Substitutions in an antibody Fv designed against a RelE/ParE family toxin

The target was a type II toxin-antitoxin system RelE/ParE family toxin from a Saprospiraceae bacterium, possibly a single domain of the protein. The site was mainly helical, mixing hydrophobic and polar side chains, with a strand near the C-terminus alongside it.

Target sequence: MEIRFAKTATFDLNNILEYHSNEWGEKAAVKFQSKLEHLMNLISSNSYLGVLENSWNRIYGILLIKNVRVYYRIRDEKLIIPALKTESLTKIPYTKASIKIKI

Starting Fv: VH: QVQLVQSGAEVKKPGSSVKVSCKSSGGSLFFSSISWVRQAPGQGLDWMGGINLFFRRTAYAQKFQGRVTISADIFSNTAYMELNSLTSEDTAVYFCARLSFGPTLEPTEVWGQGTTVTVSS VL: QSALTQPPAVSGTPGQRVTISCSGSDSNIGSLDVNWYQQFPGTAPKLLIYSNKPASSVVPDRFSGSKSGTSASLAISGLQSEDEAEYYCAASDYVKATSVFGGGTQLTVL

Backbone model:
Amino acid sequence: MEIRFAKTATFDLNNILEYHSNEWGEKAAVKFQSKLEHLMNLISSNSYLGVLENSWNRIYGILLIKNVRVYYRIRDEKLIIPALKTESLTKIPYTKASIKIKI
Amino acid sequence: QVQLVQSGAEVKKPGSSVKVSCKSSGGSLFFSSISWVRQAPGQGLDWMGGINLFFRRTAYAQKFQGRVTISADIFSNTAYMELNSLTSEDTAVYFCARLSFGPTLEPTEVWGQGTTVTVSS
Amino acid sequence: QSALTQPPAVSGTPGQRVTISCSGSDSNIGSLDVNWYQQFPGTAPKLLIYSNKPASSVVPDRFSGSKSGTSASLAISGLQSEDEAEYYCAASDYVKATSVFGGGTQLTVL
């Protein structure tokens, strides 16, 4: 199944990574990335793993890690990710910083 | 099975530019790093730069800074390397390589077949 | 002139243990892990060692990586004729925020 992240979900990802930039080293950041990819593959094999969160738009939610939830829907055999949300992102304003990843 | 398929060989004149594509079949480039590495005839590997879309990082070797641009398009699942102001010393095989990690951080690295770029007058 | 220095050639006979050295600096090998690549003539390189350990279960156990200070080593035990190839070390550099390959070492099996 083809996986598509909406621009809003890419923005949500960037906010999550910036929020954790002082807490996560490279290993933790790469593990978060690989967990997200693994979850997308699991949903591609079983689309109903998540909980129906919005019945009007057929949007499901599923926990990725503590306090981070992924929202998804299936259309035309594509897995679409409109959002990732966390309960804690709005509590601590953070200045722009990025996780340092070797390339 | 993940595969990287690069664009075909190119013959270029000095002062021109080349743009090499690297299409990934299987797995989104969003979850991986792409590196560009070249090899001149009879020479070693020369790391040019790389991109990671997930972490929004792009890096270039000092040798190529200002001449190389690396980008990727997640919708076509294709990475690109553009090298400007070509000289005969840029004659080489250009490789792309994709690095990703499994849930227990096991690495997987796949290389494209290489693209020969010949710069001659 | 790579920031990572390798001997240009190493040789051995079948069954021997050989090592290939890679010398760097504090900003690369001294602080970060080292990868090793194997390349046969006319083919793309293959990741052999990732972060001083075999990259996958298909890499034979006779290949191993290590580092000490600003130097790294690839060891090949039980040398076989199919090990004849070019070997490159690679590392990131945290000052330059880039990666680099060593100059390469041609391994010949006599």

All structures and outcomes described here were computed, and none was measured. Residues are numbered sequentially along each chain, not by an antibody scheme, and binder residues are marked VH or VL. Each design was built from, and compared with, the best one up to that point, called the parent sequence.

1. Relative to the parent sequence, VH S33L greatly weakened the predicted association with the target. The CDR-H1 serine had made no stable target contact, and the leucine variant could not be placed reliably on the toxin. Lost contacts do not explain this, although the larger side chain may have crowded the neighboring loops.

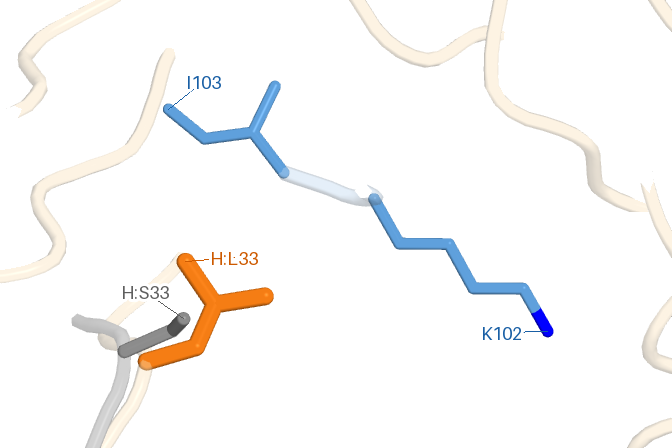
VH S33L near target K102 and I103, with the old side chain in gray, the new one in orange and target residues in blue. In every panel, a dashed line is a polar contact in that particular model; the text follows the consensus of the predictions, so the two can differ.

2. The VH F31M variant suffered a large loss of predicted affinity. In CDR-H1, the phenylalanine had rested against target F5, L36 and E37, with a backbone hydrogen bond to target Q33. Methionine gave no well-defined complex, suggesting that a flexible hydrophobic chain could not replace the shape of the ring.

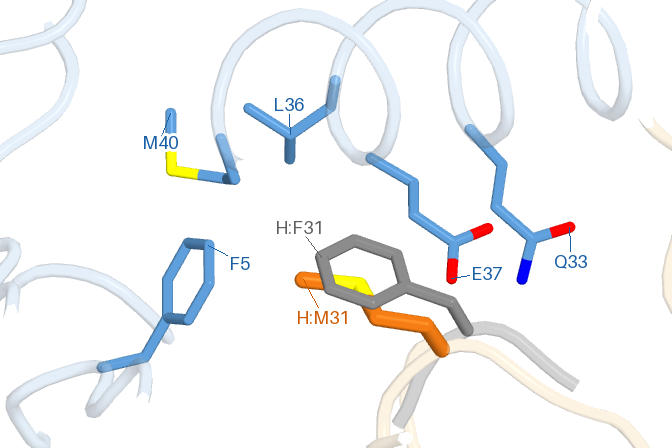
VH F31M, overlaid on the parent pose, with target F5, Q33, L36, E37 and M40.

3. Together, VH F30R and VH G102V seemed to hurt modelled binding severely. VH F30, in CDR-H1, had contacted target L13, and the backbone of VH G102, in CDR-H3, had hydrogen-bonded to target S34. No dependable binding mode was found. A charge beside leucine or a stiffer loop could each be responsible, and the two were not separated.

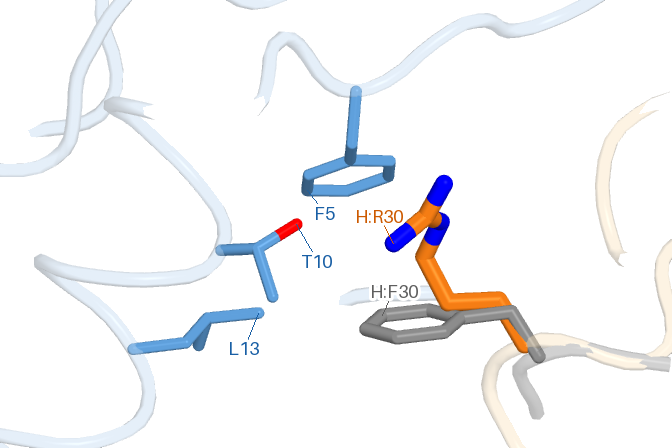
VH F30R, overlaid on the parent pose, with target F5, T10 and L13.

4. Against the target, the VH F54L form was predicted to perform far worse than the parent sequence. This CDR-H2 phenylalanine had nestled among target L13, L17, F32, Q33 and L36, a largely hydrophobic pocket. With leucine, the position of the Fv became uncertain, probably because the smaller, nonplanar side chain matched the pocket poorly.

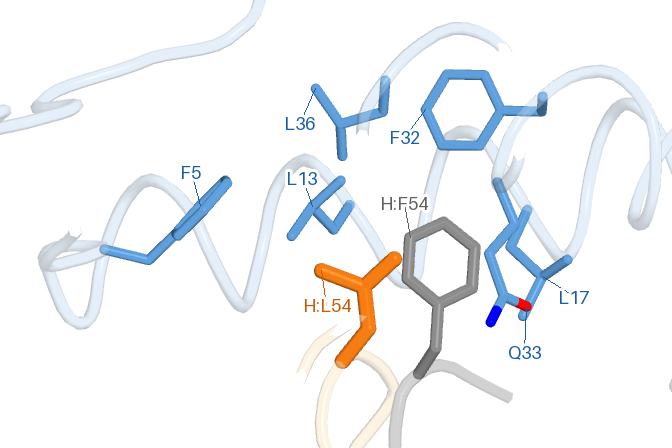
VH F54L with target F5, L13, L17, F32, Q33 and L36.

5. The VH I34T variant appeared, by computation, to bind more strongly than the parent sequence. Neither residue at this CDR-H1 position touched the target consistently, so the contacts offer no explanation. The smaller, more polar threonine may have acted indirectly on the seating of the loop. The substitution was carried forward.

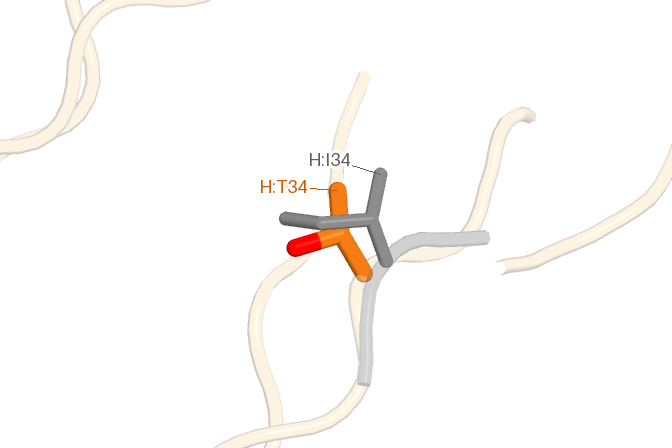
VH I34T, with no target residue near enough to be drawn.

6. Compared with the parent sequence, VH P103L strengthened the predicted association. In that parent, the CDR-H3 proline only grazed target K31 and S34. Leucine lay against target S34, K35 and H38, and its backbone formed a hydrogen bond with target K31. Replacing proline frees a backbone NH and relaxes the loop, which, with the longer side chain, plausibly allowed a closer fit to the helix. This design became the parent sequence.

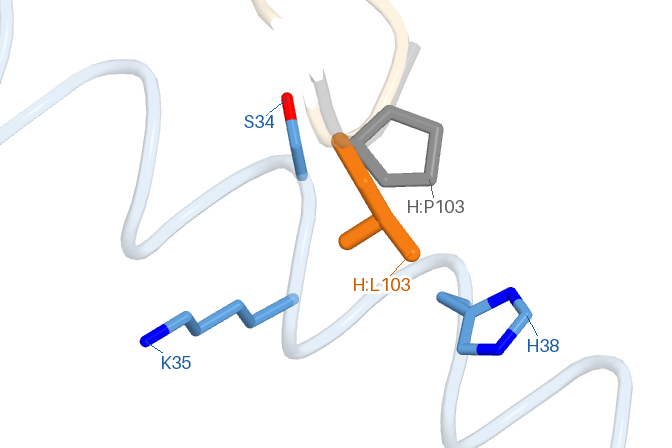
VH P103L with target S34, K35 and H38.

7. The VH R57E variant lost much of its predicted affinity. The CDR-H2 arginine had leaned on target I103, whereas glutamate met target I101 in a shifted pose. VH N52 and VH F55 lost target I101, and VL L32 lost target K102. New contacts, from VH L99 to target K102 and from VL N35 and VL Y37 to target I103, evidently did not compensate. The charge reversal may have been unfavorable near the target's C-terminal carboxylate.

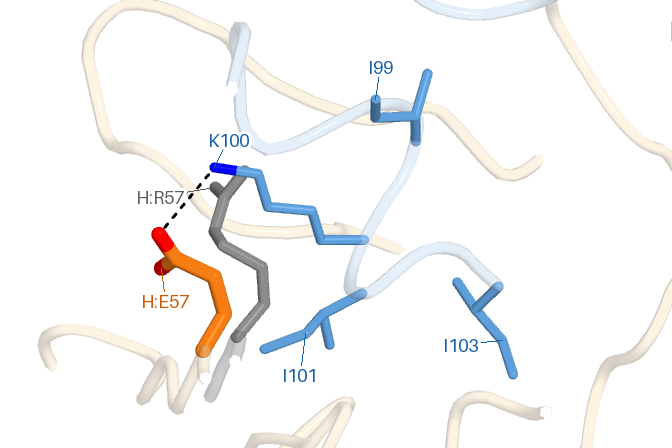
VH R57E with target I99, K100, I101 and I103.

8. VH F31Y seemed to do serious harm to computed binding. The parent ring contacted target F5, L36 and E37, but the tyrosine variant had no trustworthy placement. Tyrosine adds only a hydroxyl, so the patch may have lacked room or a partner for it. As with methionine, a close resemblance to phenylalanine was not enough.

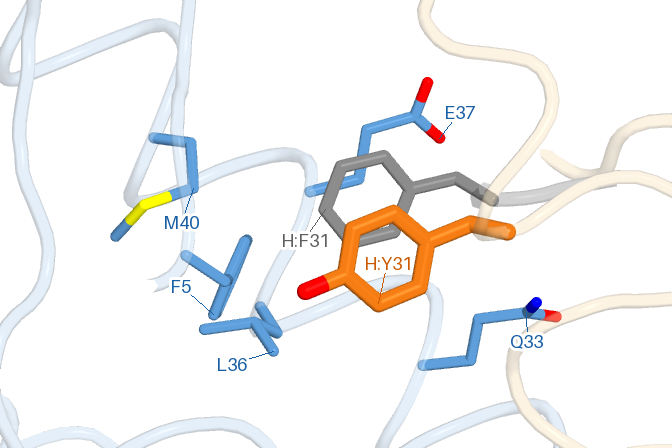
VH F31Y, overlaid on the parent pose, with target F5, Q33, L36, E37 and M40.

9. The VH F31S form performed far below the parent sequence in the prediction. Serine removed the ring that had covered target F5, L36 and E37, and no convincing complex remained. Flexible, larger and smaller replacements had now all fared badly, consistent with a need for both the shape and the nonpolar character of phenylalanine.

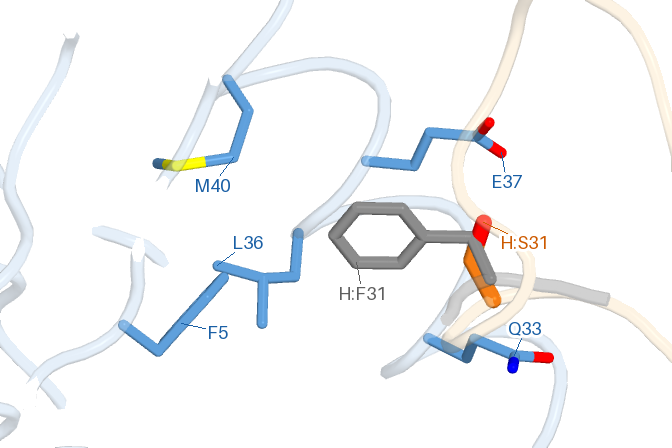
VH F31S, overlaid on the parent pose, with target F5, Q33, L36, E37 and M40.

10. The VH F54W variant was expected to bind much less strongly than the parent sequence. Phenylalanine had fitted between target L13, L17, F32, Q33 and L36, while tryptophan left the binding mode unresolved. Taken with the leucine result, this suggested a pocket selective for size and shape as well as hydrophobicity.

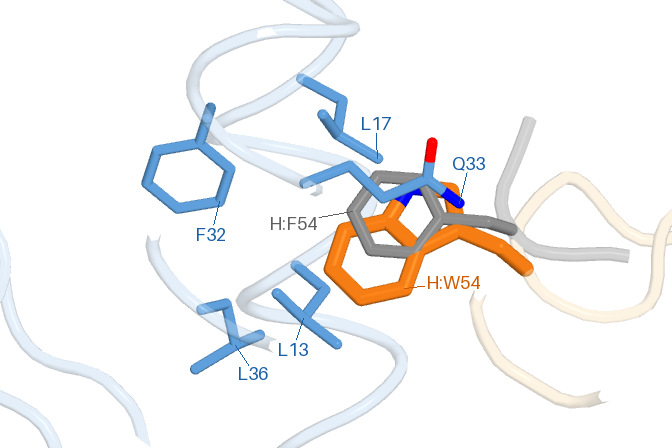
VH F54W with target L13, L17, F32, Q33 and L36.

11. Relative to the parent sequence, VH F31N with VH R98P sharply weakened the modelled association. VH F31 had contacted target F5, L36 and E37, while VH R98, at the base of CDR-H3, only brushed target E37. The variant could not be positioned with confidence. The earlier results suggest that losing the ring could suffice, but proline may also have distorted CDR-H3.

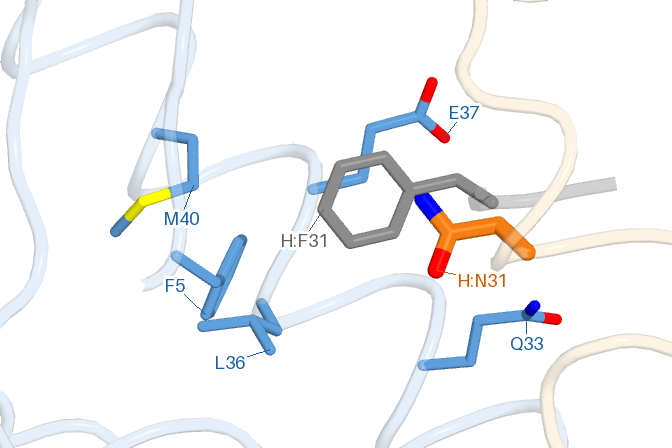
VH F31N, overlaid on the parent pose, with target F5, Q33, L36, E37 and M40.

12. The variant combining VH L103F and VL D93V gained predicted affinity. Phenylalanine kept only target H38 among the leucine's partners. In CDR-L3, the aspartate had no lasting contact, and valine just reached target E26. The pose moved, bringing VH F30 onto target I99 and I101 and VH F31 onto target I101. Meanwhile, VH F31 left target F5, VH W47 left target I103, and VH N52 left target I101. Aromatic contact with histidine, removal of an acid near glutamate, or the new hydrophobic packing may have helped, but neither substitution was tested alone. Both were carried forward.

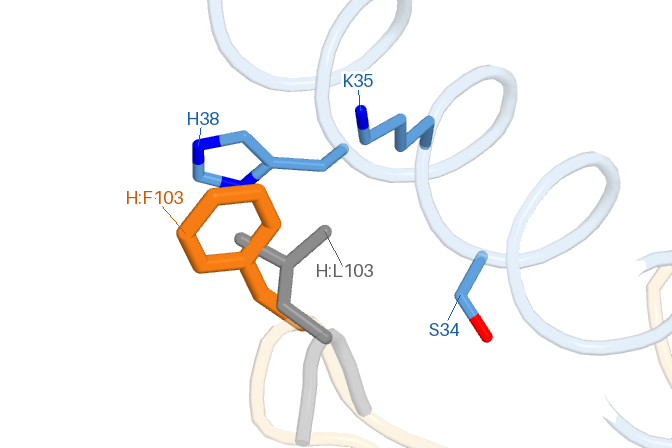
VH L103F with target S34, K35 and H38.

13. VH F30M seemed to hurt predicted binding. The ring had bridged target L13, I99 and I101, whereas methionine made only a backbone hydrogen bond to target Q33. VH F31 returned from target I101 to F5, and VL V95 gained packing against target E26. However, VH R56 lost its hydrogen bond to target N14, and VH F75 lost target K100. A rigid hydrophobic ring probably linked helix and strand better.

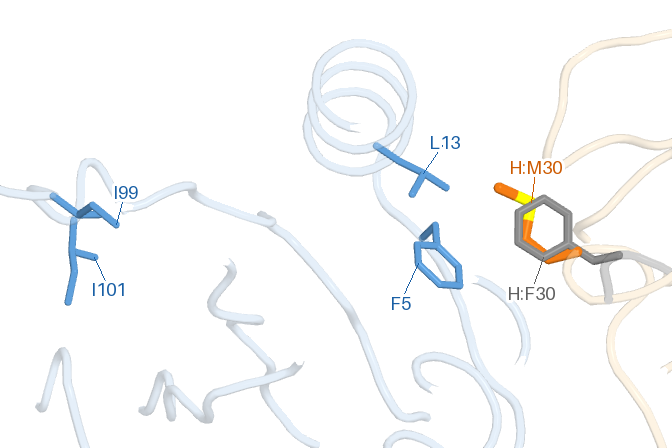
VH F30M with target F5, L13, I99 and I101.

14. In the updated background, the VH F54W form was predicted to perform far worse than the parent sequence. This time tryptophan contacted the same five pocket residues as phenylalanine, but its neighbors were disturbed. VH F55 exchanged target L17 and Q33 for V30, and VH R56 no longer packed against target N14. Added contacts from VH F31 to target Q33 and from VL V95 to target E26 did not offset this. The bulkier ring apparently entered at the expense of the rest of CDR-H2.

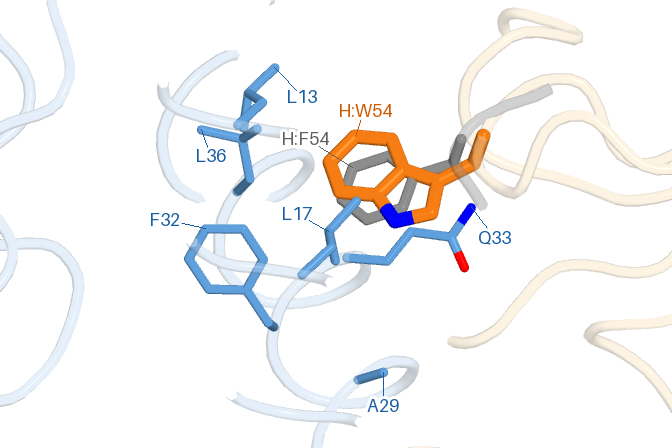
VH F54W with target L13, L17, A29, F32, Q33 and L36.

15. The variant with VH F54E and VH F101D was computed to bind far less strongly than the parent sequence. VH F54 had occupied the hydrophobic pocket, and VH F101, in CDR-H3, had covered target V30 while its backbone hydrogen-bonded to target S34. No reliable complex emerged. Burying carboxylates against nonpolar surfaces is costly, although the share of each substitution was unknown.

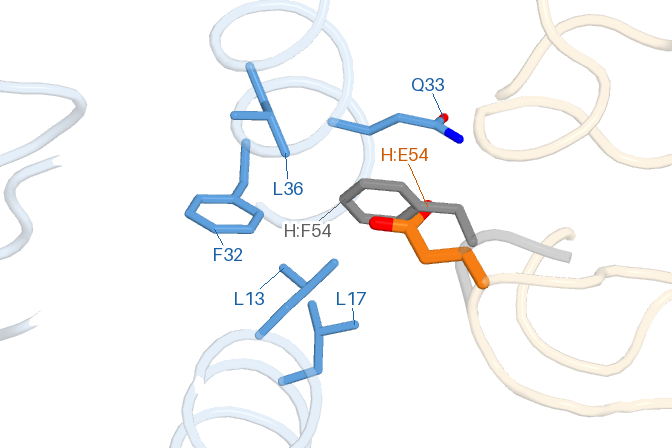
VH F54E, overlaid on the parent pose, with target L13, L17, F32, Q33 and L36.

16. Relative to the parent sequence, VH S32R left the predicted association essentially unchanged. The CDR-H1 serine had scarcely met target Q33, whereas arginine formed a salt bridge with target E37. VH F30 gained a backbone hydrogen bond to target Q33, and VH F101 lost its own to target S34. These changes may have cancelled, and salt bridges often repay little beyond their desolvation cost. The substitution was not retained.

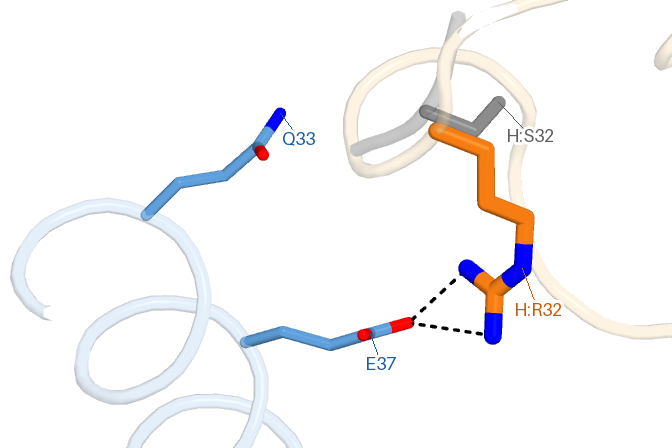
VH S32R with target Q33 and E37.

Design 12 was the best overall. It differed from the start by VH I34T, VH P103F and VL D93V, had a confidently modelled interface, and was predicted to bind far better.

Final Fv: VH: QVQLVQSGAEVKKPGSSVKVSCKSSGGSLFFSSTSWVRQAPGQGLDWMGGINLFFRRTAYAQKFQGRVTISADIFSNTAYMELNSLTSEDTAVYFCARLSFGFTLEPTEVWGQGTTVTVSS VL: QSALTQPPAVSGTPGQRVTISCSGSDSNIGSLDVNWYQQFPGTAPKLLIYSNKPASSVVPDRFSGSKSGTSASLAISGLQSEDEAEYYCAASVYVKATSVFGGGTQLTVL

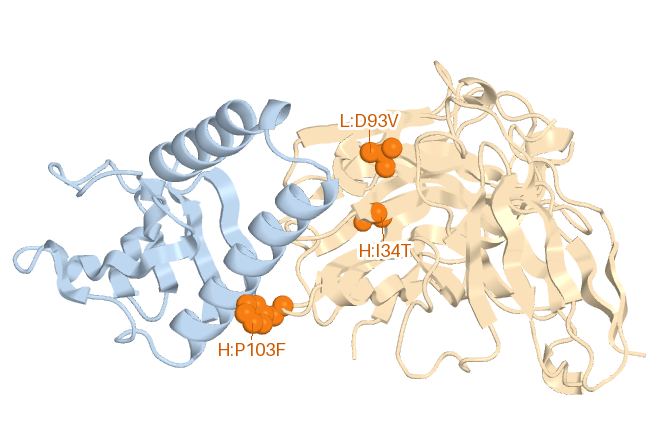
The final complex, with the target in pale blue, the binder in pale orange and side chains that differ from the start as orange spheres.

For this target, the predictions favored a set of closely fitted phenylalanines. VH F54 filled the pocket of target L13, L17, F32, Q33 and L36, and VH F31 covered target L36, E37 and I101. Neither tolerated any replacement tried. VH F30, which joined target L13 to I99 and I101, was preferred over methionine. In CDR-H3, leucine was favored over proline at VH 103, and phenylalanine against target H38 was favored when paired with VL V93. Threonine was preferred at VH 34, away from the target.

Supporting contacts, not tested individually, came from VH F55 on target L17 and A29, VH R56 hydrogen-bonded to target N14, and VH F101 and VH L105 on target V30. Framework VH I74 and VH F75 met the C-terminal strand, while VL Y94 and VL V95 hydrogen-bonded to target E26 through the backbone. The predictions argued against resizing the key rings or making them polar, enlarging VH S33 to leucine, and reversing the charge at VH 57. An added salt bridge to target E37 brought no predicted advantage.